# Minibinder variants against a Tremellomycetes short-chain dehydrogenase

The starting design is a 64-residue minibinder with four strands and a C-terminal helix, set against a short-chain dehydrogenase from Tremellomycetes.

Target sequence: MSTPRKIAVILGTGPGLATSIASLLTPTHSLVLLSRSLPGSLSSLPLPKIDPSNILALSSDGSPDSLKIAFEEMDKKWPSARVDVGIYNVNAKFDLRGFLEKSEADLRTGLEAGVVTGWNFAQAIIPRFLANPAPSTLSSQDKASREARGTLLFTGATMSLKAGVQFSSLAPGMFARRALAQSLAREFSPQGVHVAHVIIDGVMDTPPVQQWLGEDTEGKRIRTDEAAQVYLDLINQKKSAWTHEIDLRPDIEKW

Starting design: GILTIDYGNLEVIVTPLISKDDVDDPDDLPIEAIFKDGGEVVKTLDITVEQFNEMMNEIFNGSQ

The binder's helix supplies much of the interface, lying against target F94 and L96, M159 and L170, and V203, W212 and L213. Its strands reach target V165 to F167, as well as V203, W212 and L213, while binder K20 forms a salt bridge with target E101.

All structures here, like every gain, loss or lack of change, are computed rather than measured. Each mutant is compared with the parent sequence, the best design up to that point.

## S to V at position 63

Changing S to V at position 63 leaves predicted binding about the same. Near the helix end, valine gives up the hydrogen bond to target N91 but keeps a backbone bond to N89 and adds contact with M204. The nonpolar gain may offset the polar loss. The parent sequence stays.

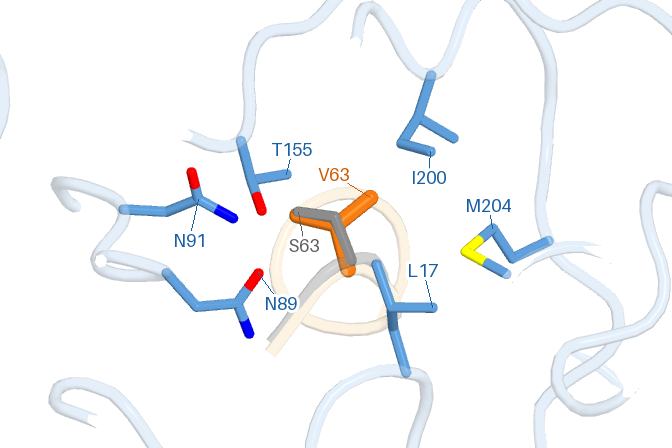
S to V at position 63, with the old side chain gray, the new one orange, and target residues including N89, N91 and M204 blue. Here and below, any dashes link polar atoms that lie close in one sampled model; the text goes by what most predictions agree on, which may be fewer bonds.

## N to L at position 61

With N to L at position 61, the mutant is a comparable predicted binder and is not kept. This helix residue loses its hydrogen bond to target N91 and now only grazes it, suggesting that the bond contributes little.

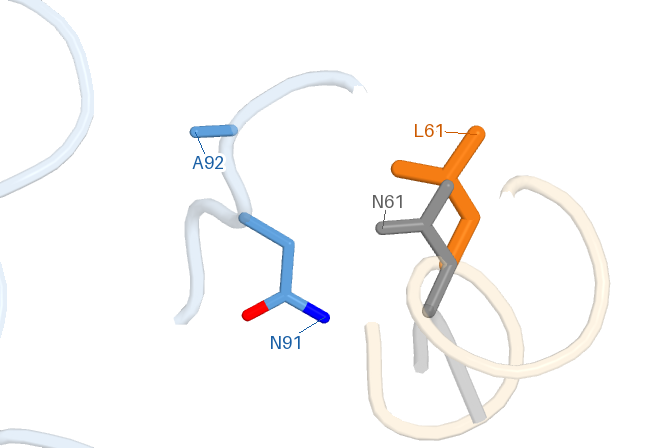
N to L at position 61, beside target N91 and A92.

## I to L at position 31

Swapping I to L at position 31 makes no appreciable difference to predicted binding. Both isomers sit on the third strand at the very edge of target L96's reach, so little changes locally. Isoleucine stays.

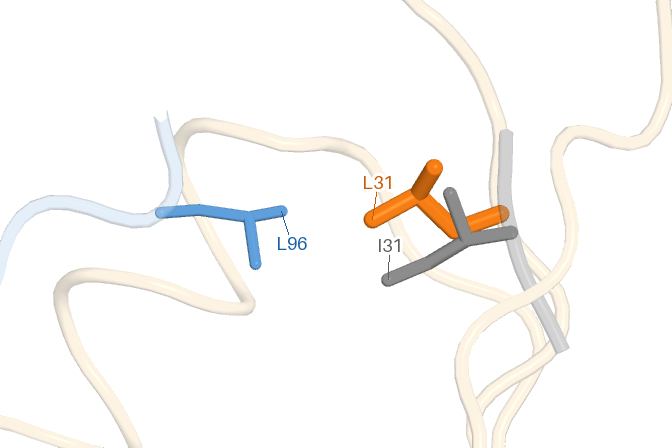
I to L at position 31, near target L96.

## L to F at position 3

The mutant with L to F at position 3 is predicted to bind about as tightly as the parent sequence. On the first strand, leucine meets target V165 and Q166, whereas phenylalanine meets only Q166. The added bulk brings no evident benefit and is not adopted.

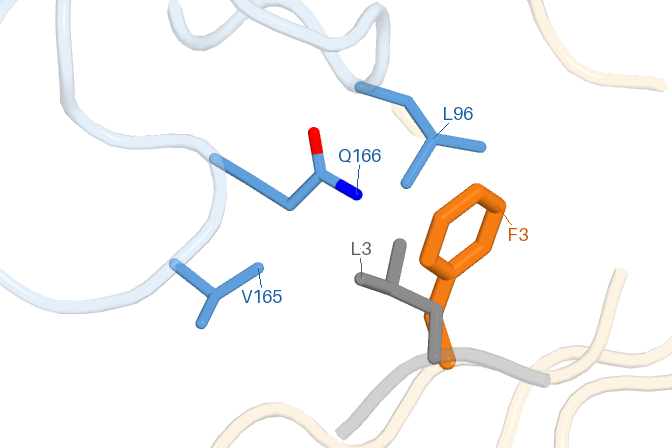
L to F at position 3, with target L96, V165 and Q166.

## F to I at position 52

Predicted binding holds steady after F to I at position 52. The helix loses a ring that rests against target F94 and L96, and isoleucine only brushes L96. New contacts from binder I5 to target L96 and binder L10 to target L213 may compensate. Phenylalanine remains.

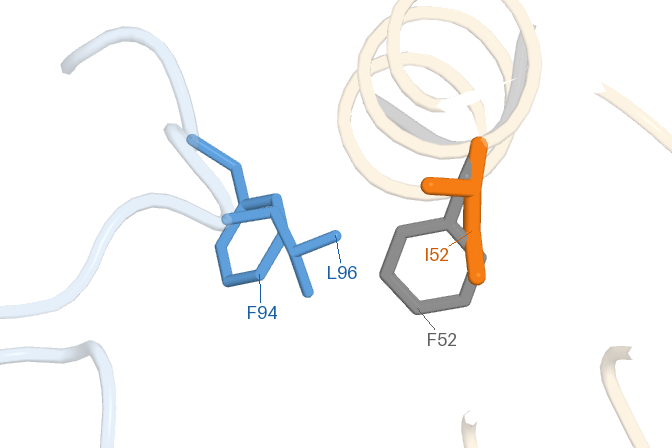
F to I at position 52, facing target F94 and L96.

## L to K at position 45

Mutating L to K at position 45 gives a similar predicted binder, and the parent sequence stands. On the fourth strand, lysine preserves the contact with target W212 and adds a hydrogen bond to its backbone. Its long hydrocarbon stem probably stands in for leucine.

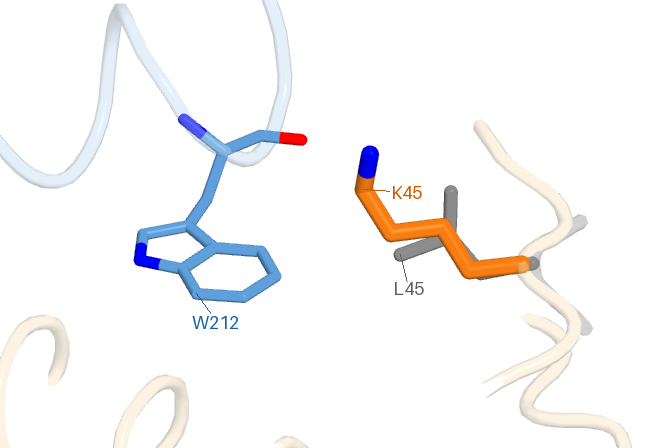
L to K at position 45, next to target W212.

## E to F at position 40 and E to Y at position 58

Together, E to F at position 40 and E to Y at position 58 make a poorer predicted binder. In the parent sequence, binder E40 on the fourth strand lies near the like-charged target E218, while binder E58 in the helix touches target P208 and hydrogen-bonds to W212. The mutant cannot be placed reliably on the target, so its contacts offer no explanation. Both mutations are dropped.

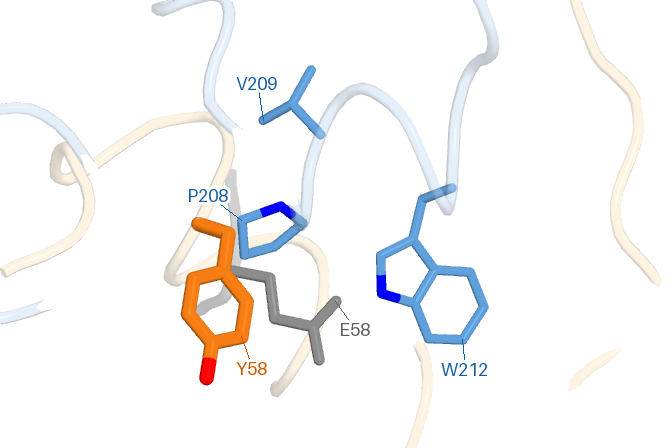
E to Y at position 58, with target P208, V209 and W212.

## D to Q at position 37 and N to E at position 61

Combining D to Q at position 37 with N to E at position 61 has little effect on predicted binding. Glutamine on the third strand maintains contact with target K220. Glutamate, like leucine before it, loses the hydrogen bond to target N91. Neither is carried forward.

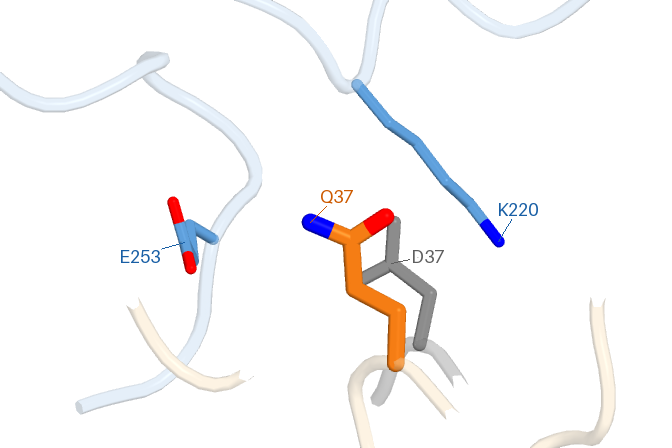
D to Q at position 37, near target K220 and E253.

## N to T at position 57

The mutant with N to T at position 57 is predicted to bind more tightly and becomes the parent sequence. Threonine keeps the contact with target K93 and the hydrogen bond to the F94 backbone. It no longer leans on target F94, but binder N53 and F60 now do, while binder I59 loses target V209. The shorter, branched side chain may let the helix settle more closely around target F94.

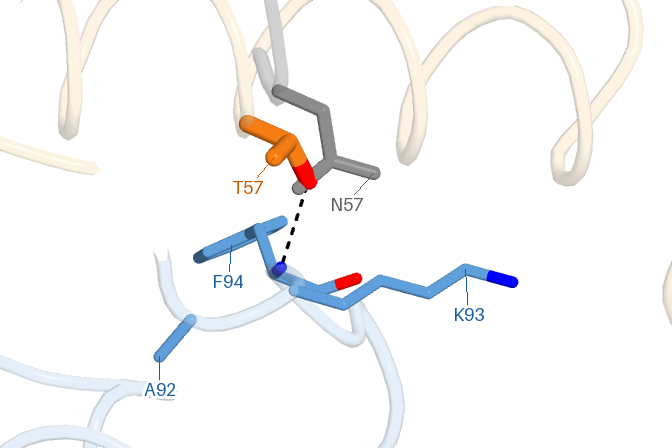
N to T at position 57, alongside target A92, K93 and F94.

## I to E at position 5 and E to P at position 58

With I to E at position 5 and E to P at position 58, the design is predicted to bind more weakly and is set aside. Position 5, on the first strand, shifts from target Q166 to F167, putting a charge beside a nonpolar ring. Proline nearly loses touch with target P208 and, lacking a backbone NH, may disturb the helix. Either mutation could be responsible.

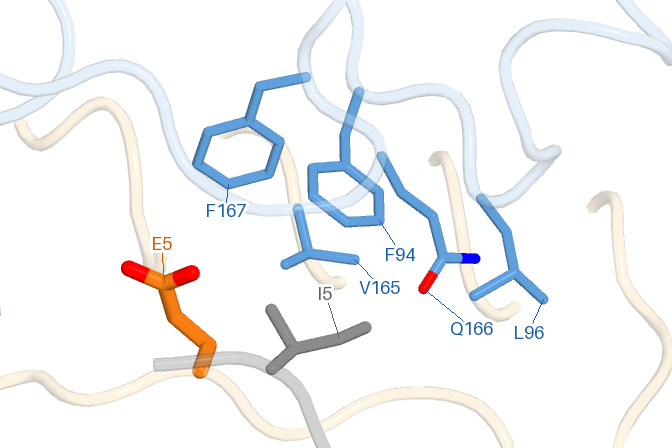
I to E at position 5, with target residues including F94, Q166 and F167.

## D to G at position 6 and K to H at position 43

Pairing D to G at position 6 with K to H at position 43 yields a poorer predicted binder, so neither is kept. Glycine loses a marginal contact with target F167, while histidine on the fourth strand stays against target L213 and adds a hydrogen bond to its backbone. These contacts do not explain the decline, though glycine may loosen the first strand.

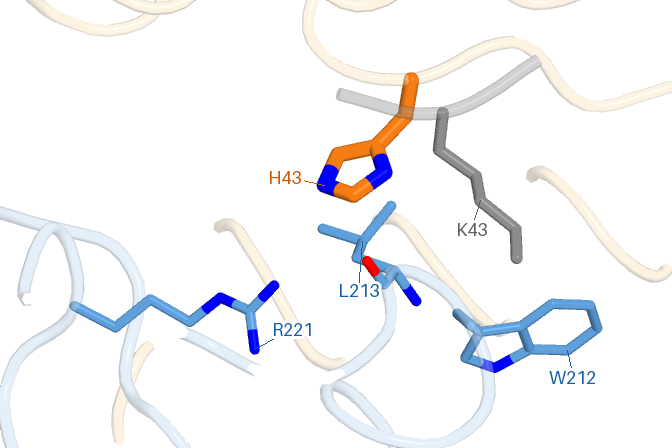
K to H at position 43, near target W212, L213 and R221.

## F to Y at position 60 and N to Y at position 61

The mutant carrying F to Y at position 60 and N to Y at position 61 is predicted to bind more weakly and is discarded. Binder Y60 gains a hydrogen bond to the target M159 backbone but leaves F94. Binder Y61 trades a bond to the target A92 backbone for broader contact, extending to M159 and M174. Despite the added contacts, two tyrosines may crowd the site or bury their hydroxyls at a cost.

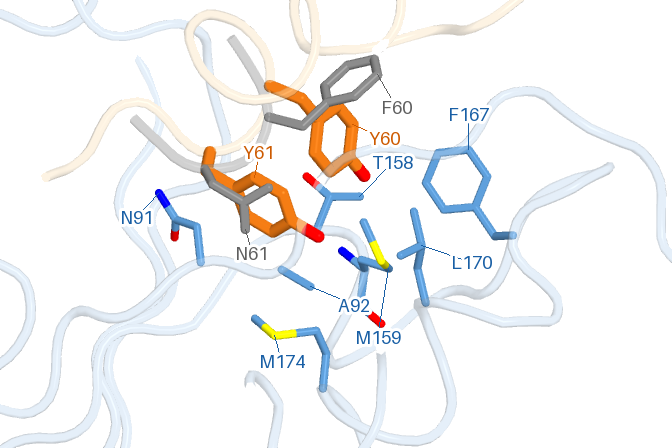
F to Y at position 60 and N to Y at position 61, among target residues including N91, M159, F167 and M174.

## F to V at position 35

Changing F to V at position 35 produces a better predicted binder, the new parent sequence. Both side chains contact target L213 from the third strand, and binder E58 now rests against target W212. Valine suits strands, and its smaller size may ease the fit against this target helix.

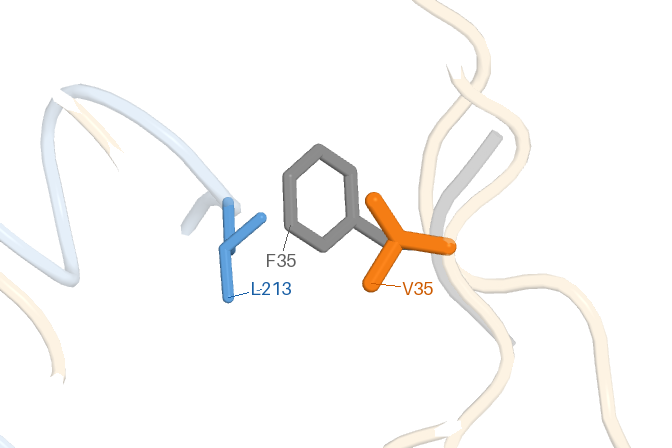
F to V at position 35, beside target L213.

## L to I at position 3 and E to D at position 54

Predicted binding is essentially unchanged by L to I at position 3 with E to D at position 54. Isoleucine retains target Q166 but loses L96. In the helix, aspartate exchanges contact with target W212 for a salt bridge to K93. The effects may be small or may cancel, and neither mutation is retained.

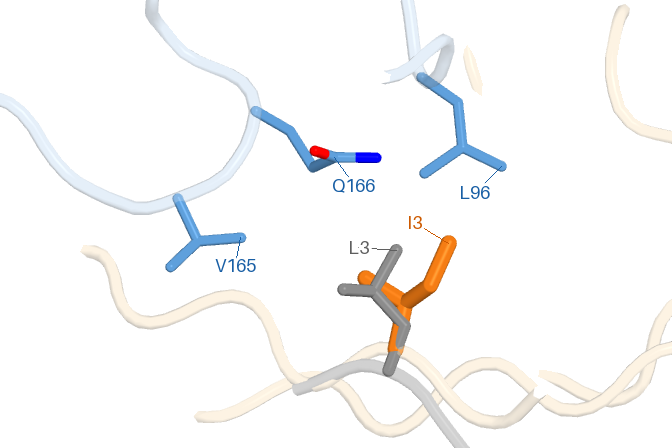
L to I at position 3, with target L96, V165 and Q166.

## G to K at position 62

After G to K at position 62, the mutant is a poorer predicted binder. Lysine reaches target M204, but the backbone hydrogen bond to target L17 disappears. A long, charged side chain probably keeps the helix end from approaching as closely. Glycine stays.

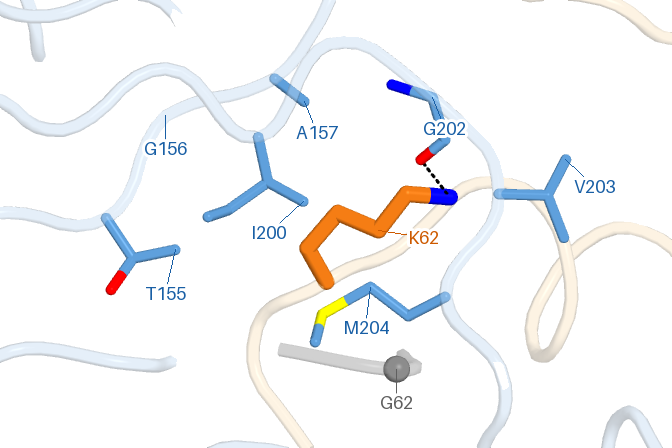
G to K at position 62, among target residues including T155, I200 and M204.

## E to D at position 58 and F to L at position 60

With E to D at position 58 and F to L at position 60, the mutant is predicted to bind more tightly, and both join the parent sequence. Aspartate stays against target P208 and W212 and adds a hydrogen bond to W212. Leucine keeps target F94, M159 and F167 but gives up L170 and a backbone bond to N91. Binder Y7 also gains contact with target M159. Shorter side chains may seat the helix better, although their individual contributions cannot be separated.

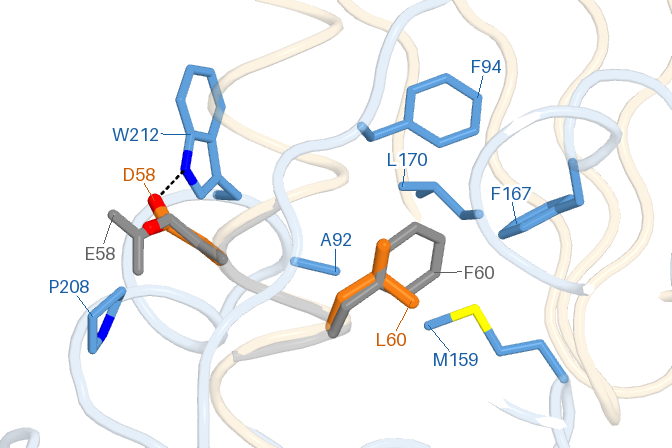
E to D at position 58 and F to L at position 60, with target residues including F94, M159, F167, P208 and W212.

## N to S at position 9

Replacing the loop residue, N to S at position 9, leaves predicted binding much as it is. Both small polar side chains touch target E253, and the parent sequence keeps asparagine.

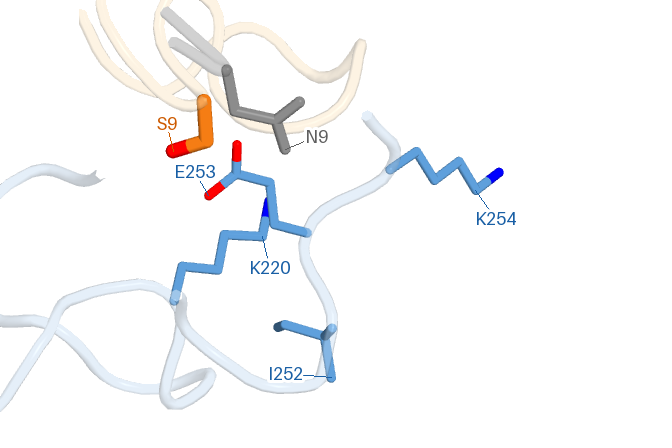
N to S at position 9, near target K220, I252, E253 and K254.

## The final design and what the target favors

The best design is a far better predicted binder than the start. It carries F to V at position 35, N to T at position 57, E to D at position 58 and F to L at position 60.

Final sequence: GILTIDYGNLEVIVTPLISKDDVDDPDDLPIEAIVKDGGEVVKTLDITVEQFNEMMTDILNGSQ

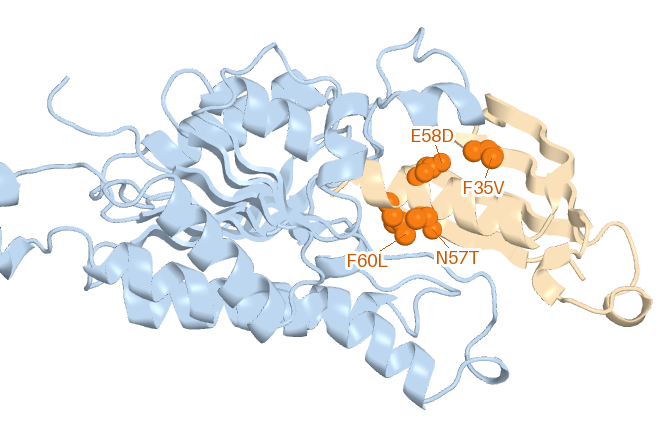
The final complex, with the target pale blue, the binder pale orange and side chains that differ from the start as orange spheres.

The predictions favor a largely nonpolar helix face: binder V49, F52, M56 and L60 cover target L96, F94, M159 and F167, while binder M55 and I59 meet target W212 and V203. Binder L3, I5, Y7, L10 and V35 extend that surface from the strands, with compact valine preferred to phenylalanine at position 35. Short polar residues suit positions 57 and 58, which hydrogen-bond to the target F94 backbone and to W212.

The predictions disfavor lysine in place of binder G62. Judged only as pairs, they also disfavor aromatics at binder positions 40 and 58, glutamate at 5 with proline at 58, glycine at 6 with histidine at 43, and tyrosines at 60 and 61. Overall, they favor compact side chains that preserve the contacts around target F94 and W212 over added bulk.